# Mutating an antibody Fv against an EthD domain-containing protein

The surface that this antibody covered on the target, an EthD domain-containing protein from Actinomycetota, ran along a helical stretch and onto neighbouring loops and strand, mixing charged side chains with hydrophobic ones.

Target sequence: MSRNLYLVFSEKPESLTTDEYHRWYVDHAQENIESPGFVSAQRYVVQEIANSEPVGPEEHLSLYEYEGDMSTWRTDLTRRIKEGDVVLPDFFKDIKFMSFRCEPTGGLLVPKTH

Starting design: VH: DVQLQESGPSLVKPSQTLSLTCSVTGDSITSDFWSWIRKFPGNRLEYMGYVIQNGYAHYNPSLKSRISITRDTSKNQYYLDLNSVTTEDTATYYCANFDGEYWGQGTLVTVSA VL: DIVLTQSPATLSVTPGNSVSLSCRASQSIESFLHWYQQKSHESPRLLIKYASELQSGIPSRFSGSGSGTDFTLSINSVETEDFGMYFCQQDDAVPFTFGGGTKLEIK

The heavy chain faced I81, K82, P89 and K93, while the light chain faced D69, M70, S71, R74 and R101. Antibody residues carry the prefix H: or L:, target residues carry none, and numbering is sequential along each chain. All structures and effects on binding were computed, not measured.

## Round 1: H:D32G

H:D32, in CDR-H1, lay against K82 and formed a salt bridge with it. With H:D32G, the binder was predicted to rank below the starting design. No reliable pose emerged, so the new contacts were unknown. Glycine has no side chain and makes the backbone more flexible, which may have unsettled the loop.

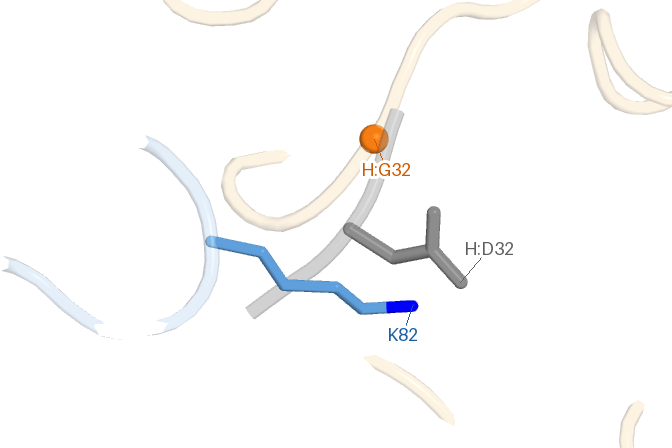
H:D32G beside K82, with the old side chain in gray, the new one in orange and target residues in blue. Each close-up shows one of several predicted models, with close polar atoms joined by dashes; the text counts only contacts that most of the models share.

## Round 2: H:F33N

The neighbouring H:F33 rested its ring on I81. As long as H:F33N was included, the binder was expected to underperform the starting design. Its position on the target was uncertain. Small, polar asparagine was probably a poor substitute for a broad ring against a hydrophobic side chain.

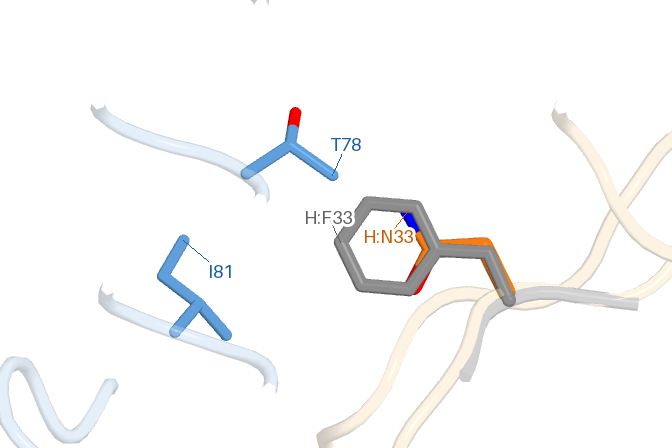
H:F33N near T78 and I81, with the variant laid onto the earlier design's pose.

## Round 3: L:F32K

In CDR-L1, L:F32 sat against M70, S71 and R74. L:F32K probably left the binder holding the target less tightly, according to the prediction. The variant could not be placed with confidence. Lysine gave up the flat ring and would have brought a positive charge near R74, either of which could have hurt.

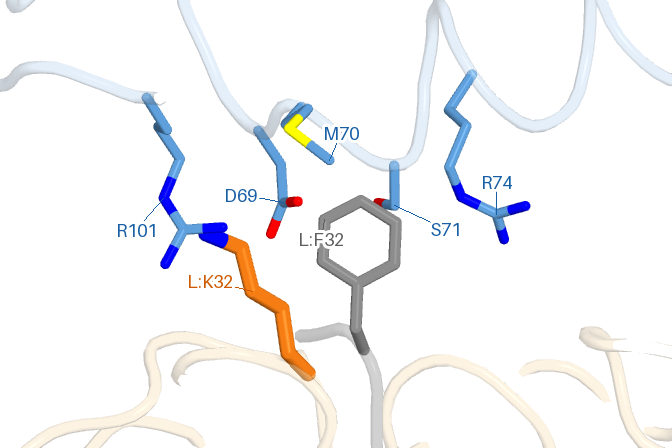
L:F32K with D69, M70, S71, R74 and R101.

## Round 4: H:H58Q

H:H58, in CDR-H2, had no consistent contact with the target. The H:H58Q mutant looked like an improvement in predicted binding. Glutamine made no lasting contact either, so the contacts did not explain the gain. The mutation was carried forward.

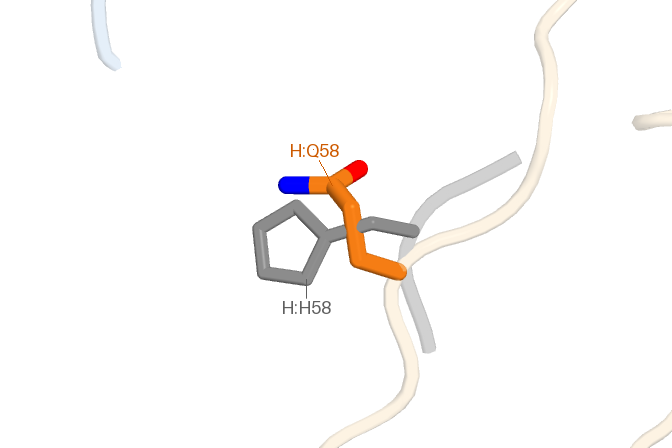
H:H58Q, with no target residue close enough to be drawn.

## Round 5: L:S28V

L:S28, in CDR-L1, hydrogen-bonded to R101 through its own backbone. With L:S28V, the binder was predicted to rank above the best design so far. Valine kept that bond, and the backbone of nearby L:S31 gained one to D69. The branched side chain may have favored a loop shape that suited this surface. This mutation was also kept.

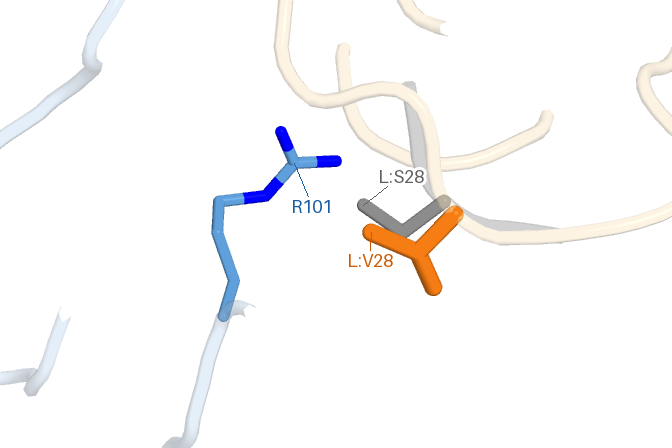
L:S28V beside R101.

## Round 6: H:N54S

H:N54, in CDR-H2, formed hydrogen bonds to the target's backbone at L88 and P89. With H:N54S included, the binder was expected to track the best design so far closely. Serine only grazed L88 and D90. H:I52 gained packing on L88 and H:Y56 on F92, while CDR-L1 lost hydrogen bonds to Y66 and D69. The asparagine's bonds seemed dispensable, but the mutation was not adopted.

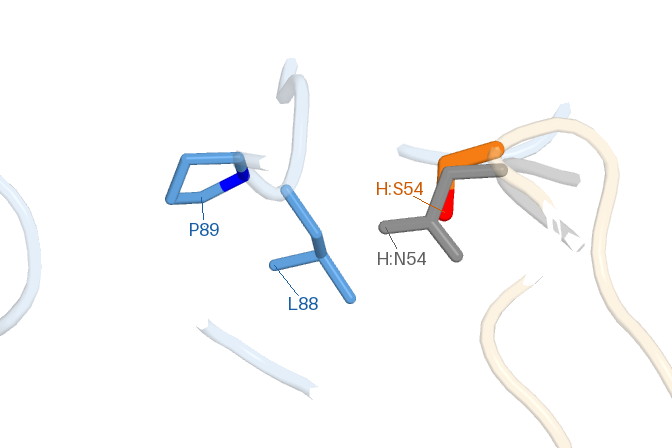
H:N54S near L88 and P89.

## Round 7: H:N54Y

H:N54Y put a large aromatic ring in place of the same asparagine, the one bonded to L88 and P89. In the model, it left the binder holding the target about as tightly as the best design so far. Tyrosine merely brushed V87, L88, D90 and K93, suggesting that this position had room to spare but little to offer a ring. Asparagine stayed.

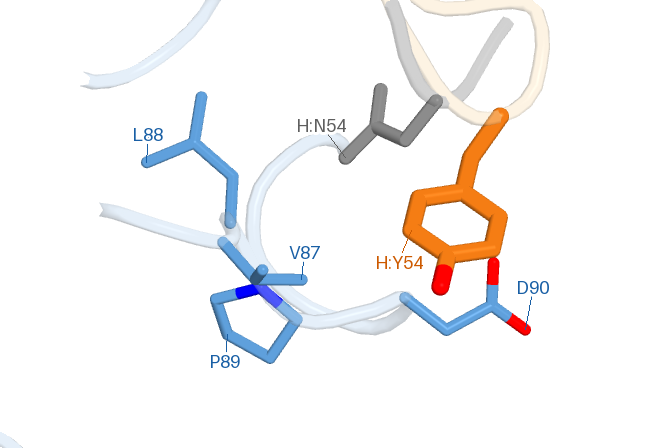
H:N54Y with V87, L88, P89 and D90.

## Round 8: L:F32W

L:F32W enlarged the ring that lay against M70, S71 and R74. The mutant looked like a step backward in predicted binding, and was dropped. Tryptophan reached the same residues, but L:E30 lost its hydrogen bond to Y66 and the L:S31 backbone lost its bond to D69. The extra bulk may have shifted the loop, though both bonds also went in round 6 with no net cost.

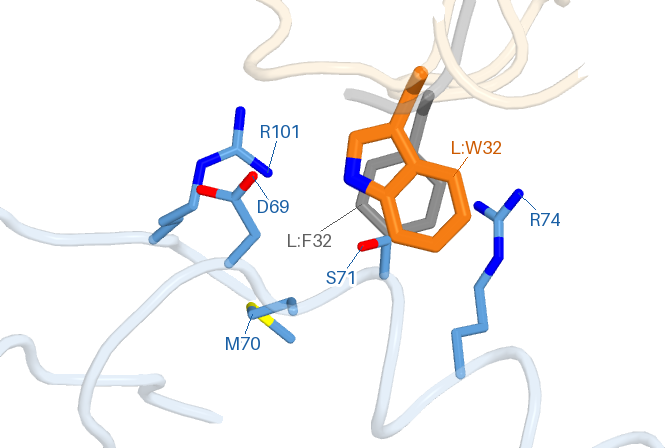
L:F32W with D69, M70, S71, R74 and R101.

## Round 9: L:D91H

L:D91, in CDR-L3, held R74 with a salt bridge and a hydrogen bond from its own backbone. With L:D91H, the binder was predicted to rank alongside the best design so far. Histidine kept the backbone bond and replaced the salt bridge with a hydrogen bond. Elsewhere, H:Y56 met F92, H:Q53 lost its packing on I81, and the L:S31 backbone let go of D69. The negative charge appeared unnecessary, although aspartate was retained.

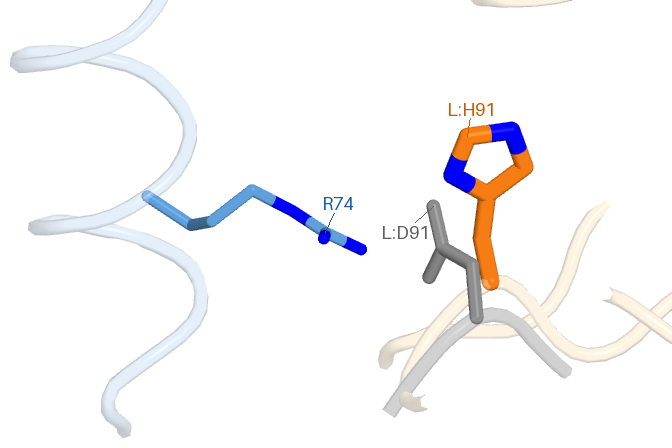
L:D91H beside R74.

## Round 10: L:D92I

Next along CDR-L3, L:D92 formed a salt bridge with R101. As long as L:D92I was included, the binder was expected to outbind the best design so far. Isoleucine packed against M70 and R101. Methionine and the carbon stem of arginine both offer nonpolar surface, and covering it was probably worth more than the charge pair.

The heavy chain's contacts changed too: H:N54 settled against F92, and H:Y56 against F92 and F97. H:N54 lost its hydrogen bond to L88, and L:E30 lost its bond to Y66 and its packing on R101. The mutation was carried forward.

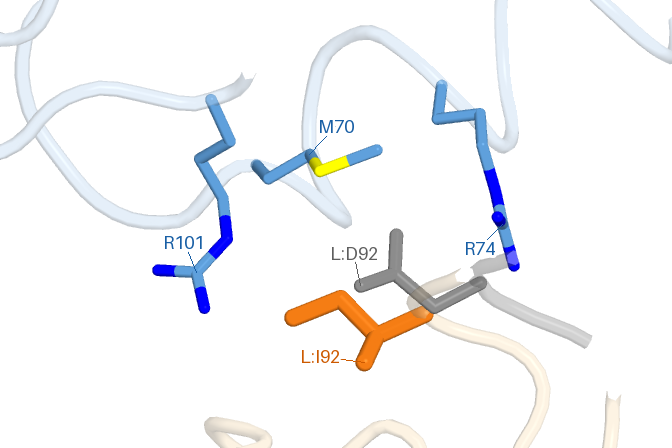
L:D92I with M70, R74 and R101.

## Round 11: H:D32E

H:D32E lengthened the acidic side chain that packed and paired with K82. It probably left modelled binding just as tight as in the best design so far. Glutamate kept the salt bridge without the packing, so the extra reach apparently added nothing. It was not kept.

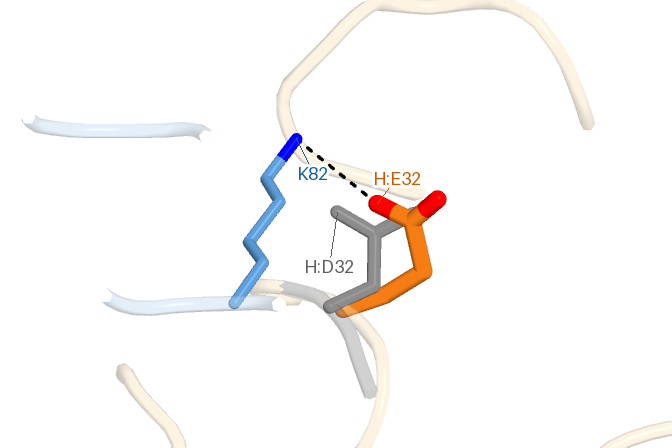
H:D32E beside K82.

## Round 12: L:F32K

L:F32K was tried again, now on the design with the accumulated mutations, where L:F32 still covered M70, S71 and R74. The mutant looked like a large step backward in predicted binding, and was discarded. Again there was no trustworthy pose. Together with the tryptophan result, this suggested that the site favored a ring of phenylalanine's size.

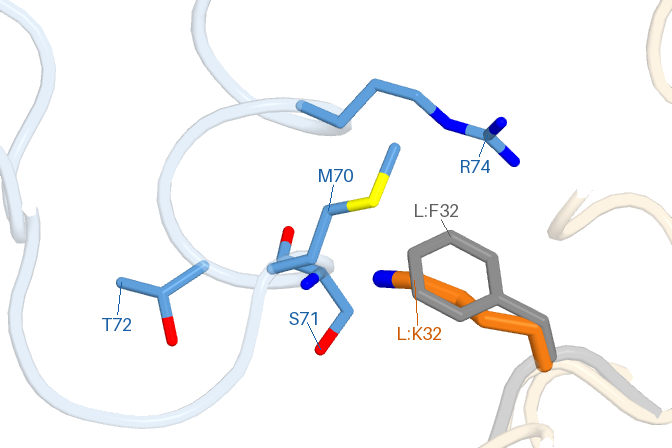
L:F32K near M70, S71, T72 and R74, with the variant laid onto the earlier design's pose.

## Round 13: L:D91W

L:D91W placed a bulky, uncharged ring where aspartate had paired with R74. With it, the binder was predicted to rank level with the best design so far. The salt bridge disappeared and H:N54 lost its packing on F92, but the backbone bond to R74 survived. Aspartate, histidine and tryptophan all shared that bond, so it may have mattered more than the side chain. The design stayed unchanged.

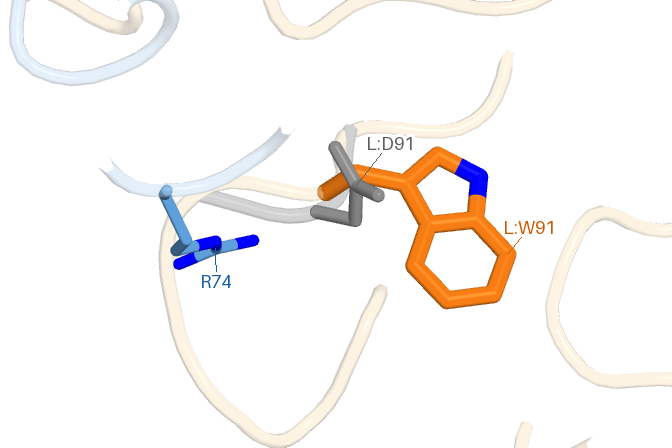
L:D91W beside R74.

## Round 14: H:D32T

H:D32T swapped the acid that paired with K82 for a short, neutral side chain. With it included, the binder was expected to stay close to the best design so far. Threonine hardly reached K82. H:N54 regained its bond to L88 but left F92, H:Q53 lost its packing on I81, and L:E30 lost its salt bridge to R101. Since the K82 charge pair could go without a net penalty, glycine's earlier cost more likely came from flexibility or the lack of any side chain. Threonine was not adopted.

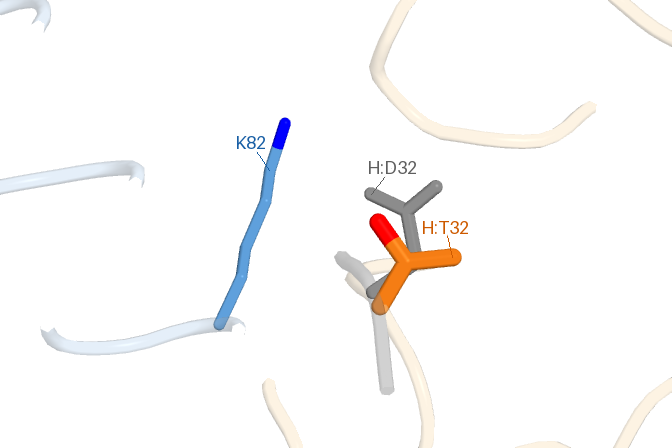
H:D32T beside K82.

## Round 15: H:S31T

H:S31, in CDR-H1, made only glancing contact with K82. H:S31T probably left computed binding just as tight as in the best design so far. Threonine's contact was equally faint, so the added methyl group seemed to find nothing to cover. Serine stayed.

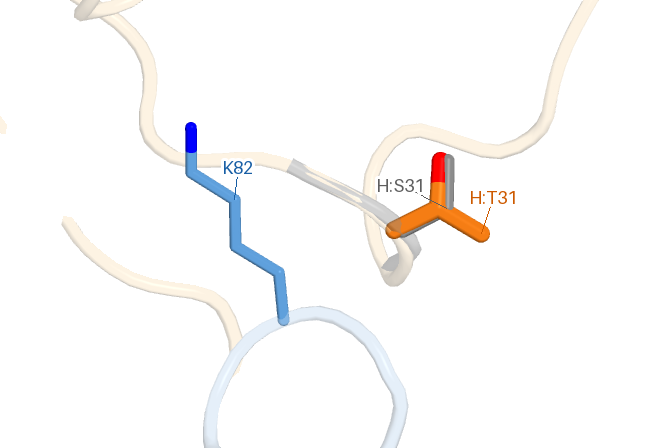
H:S31T near K82.

## Round 16: H:F33I

By this stage, H:F33 lay across T78, I81 and K82. The H:F33I mutant looked like a major step backward in predicted binding, and was set aside. Isoleucine still packed on I81 and K82 but no longer on T78. In CDR-H2, H:Q53 left I81 and bonded to the G84 backbone, H:N54 lost its bond to P89, and H:I52 met I81 and L88. Hydrophobicity alone was apparently not enough: the broad ring may both have covered the helix and kept the neighbouring loop in place.

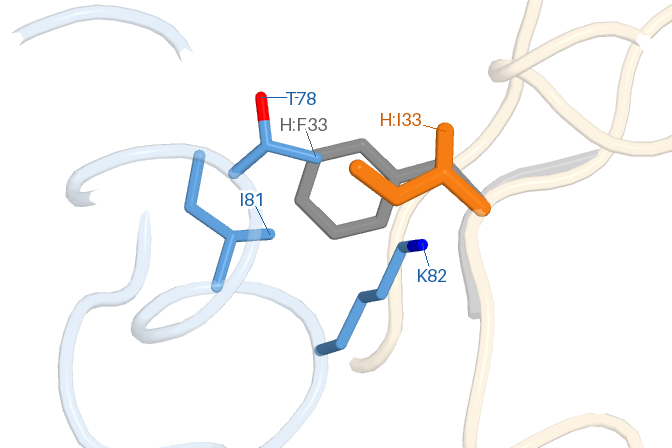
H:F33I with T78, I81 and K82, with the old binder laid onto the new pose.

## The final design

The best design overall was the one from round 10, carrying H:H58Q+L:S28V+L:D92I. It was predicted to bind far better than the starting design, with moderate confidence in the modelled interface.

Final design: VH: DVQLQESGPSLVKPSQTLSLTCSVTGDSITSDFWSWIRKFPGNRLEYMGYVIQNGYAQYNPSLKSRISITRDTSKNQYYLDLNSVTTEDTATYYCANFDGEYWGQGTLVTVSA VL: DIVLTQSPATLSVTPGNSVSLSCRASQVIESFLHWYQQKSHESPRLLIKYASELQSGIPSRFSGSGSGTDFTLSINSVETEDFGMYFCQQDIAVPFTFGGGTKLEIK

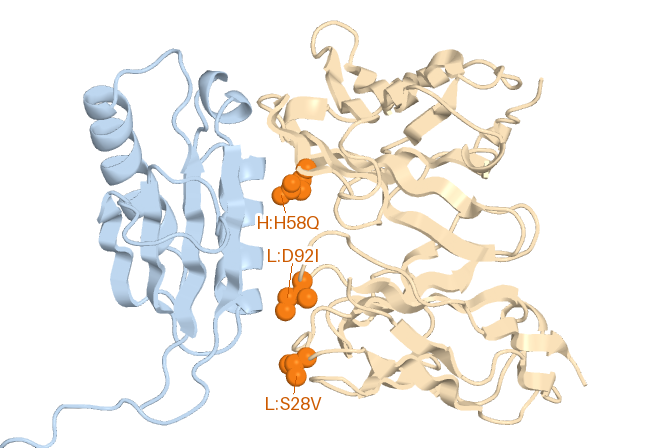
The whole final complex, with the target in pale blue, the binder in pale orange and the side chains that differ from the start as orange spheres.

## What this target wants from a binder

The predictions favored phenylalanine at both H:33, over T78, I81 and K82, and L:32, over M70, S71 and R74. At L:92 they preferred hydrophobic isoleucine against M70 and R101 to an acid. They also favored valine at L:28 and glutamine at H:58, perhaps through indirect effects. H:I52, H:N54 and H:Y56 covered the hydrophobic patch around F92, while H:Q53 bonded to the I81 backbone and H:D99 and L:E30 paired with K82 and R101; of these, only H:54 was varied.

The salt bridges that were tested appeared replaceable. L:91 tolerated histidine or tryptophan with its backbone bond to R74 intact, and H:32 tolerated glutamate or threonine. H:31 and H:54 were also permissive. The changes to avoid, by these predictions, were glycine at H:32 and replacement of either phenylalanine, whether by a polar, charged, aliphatic or larger aromatic residue of the kinds tried here.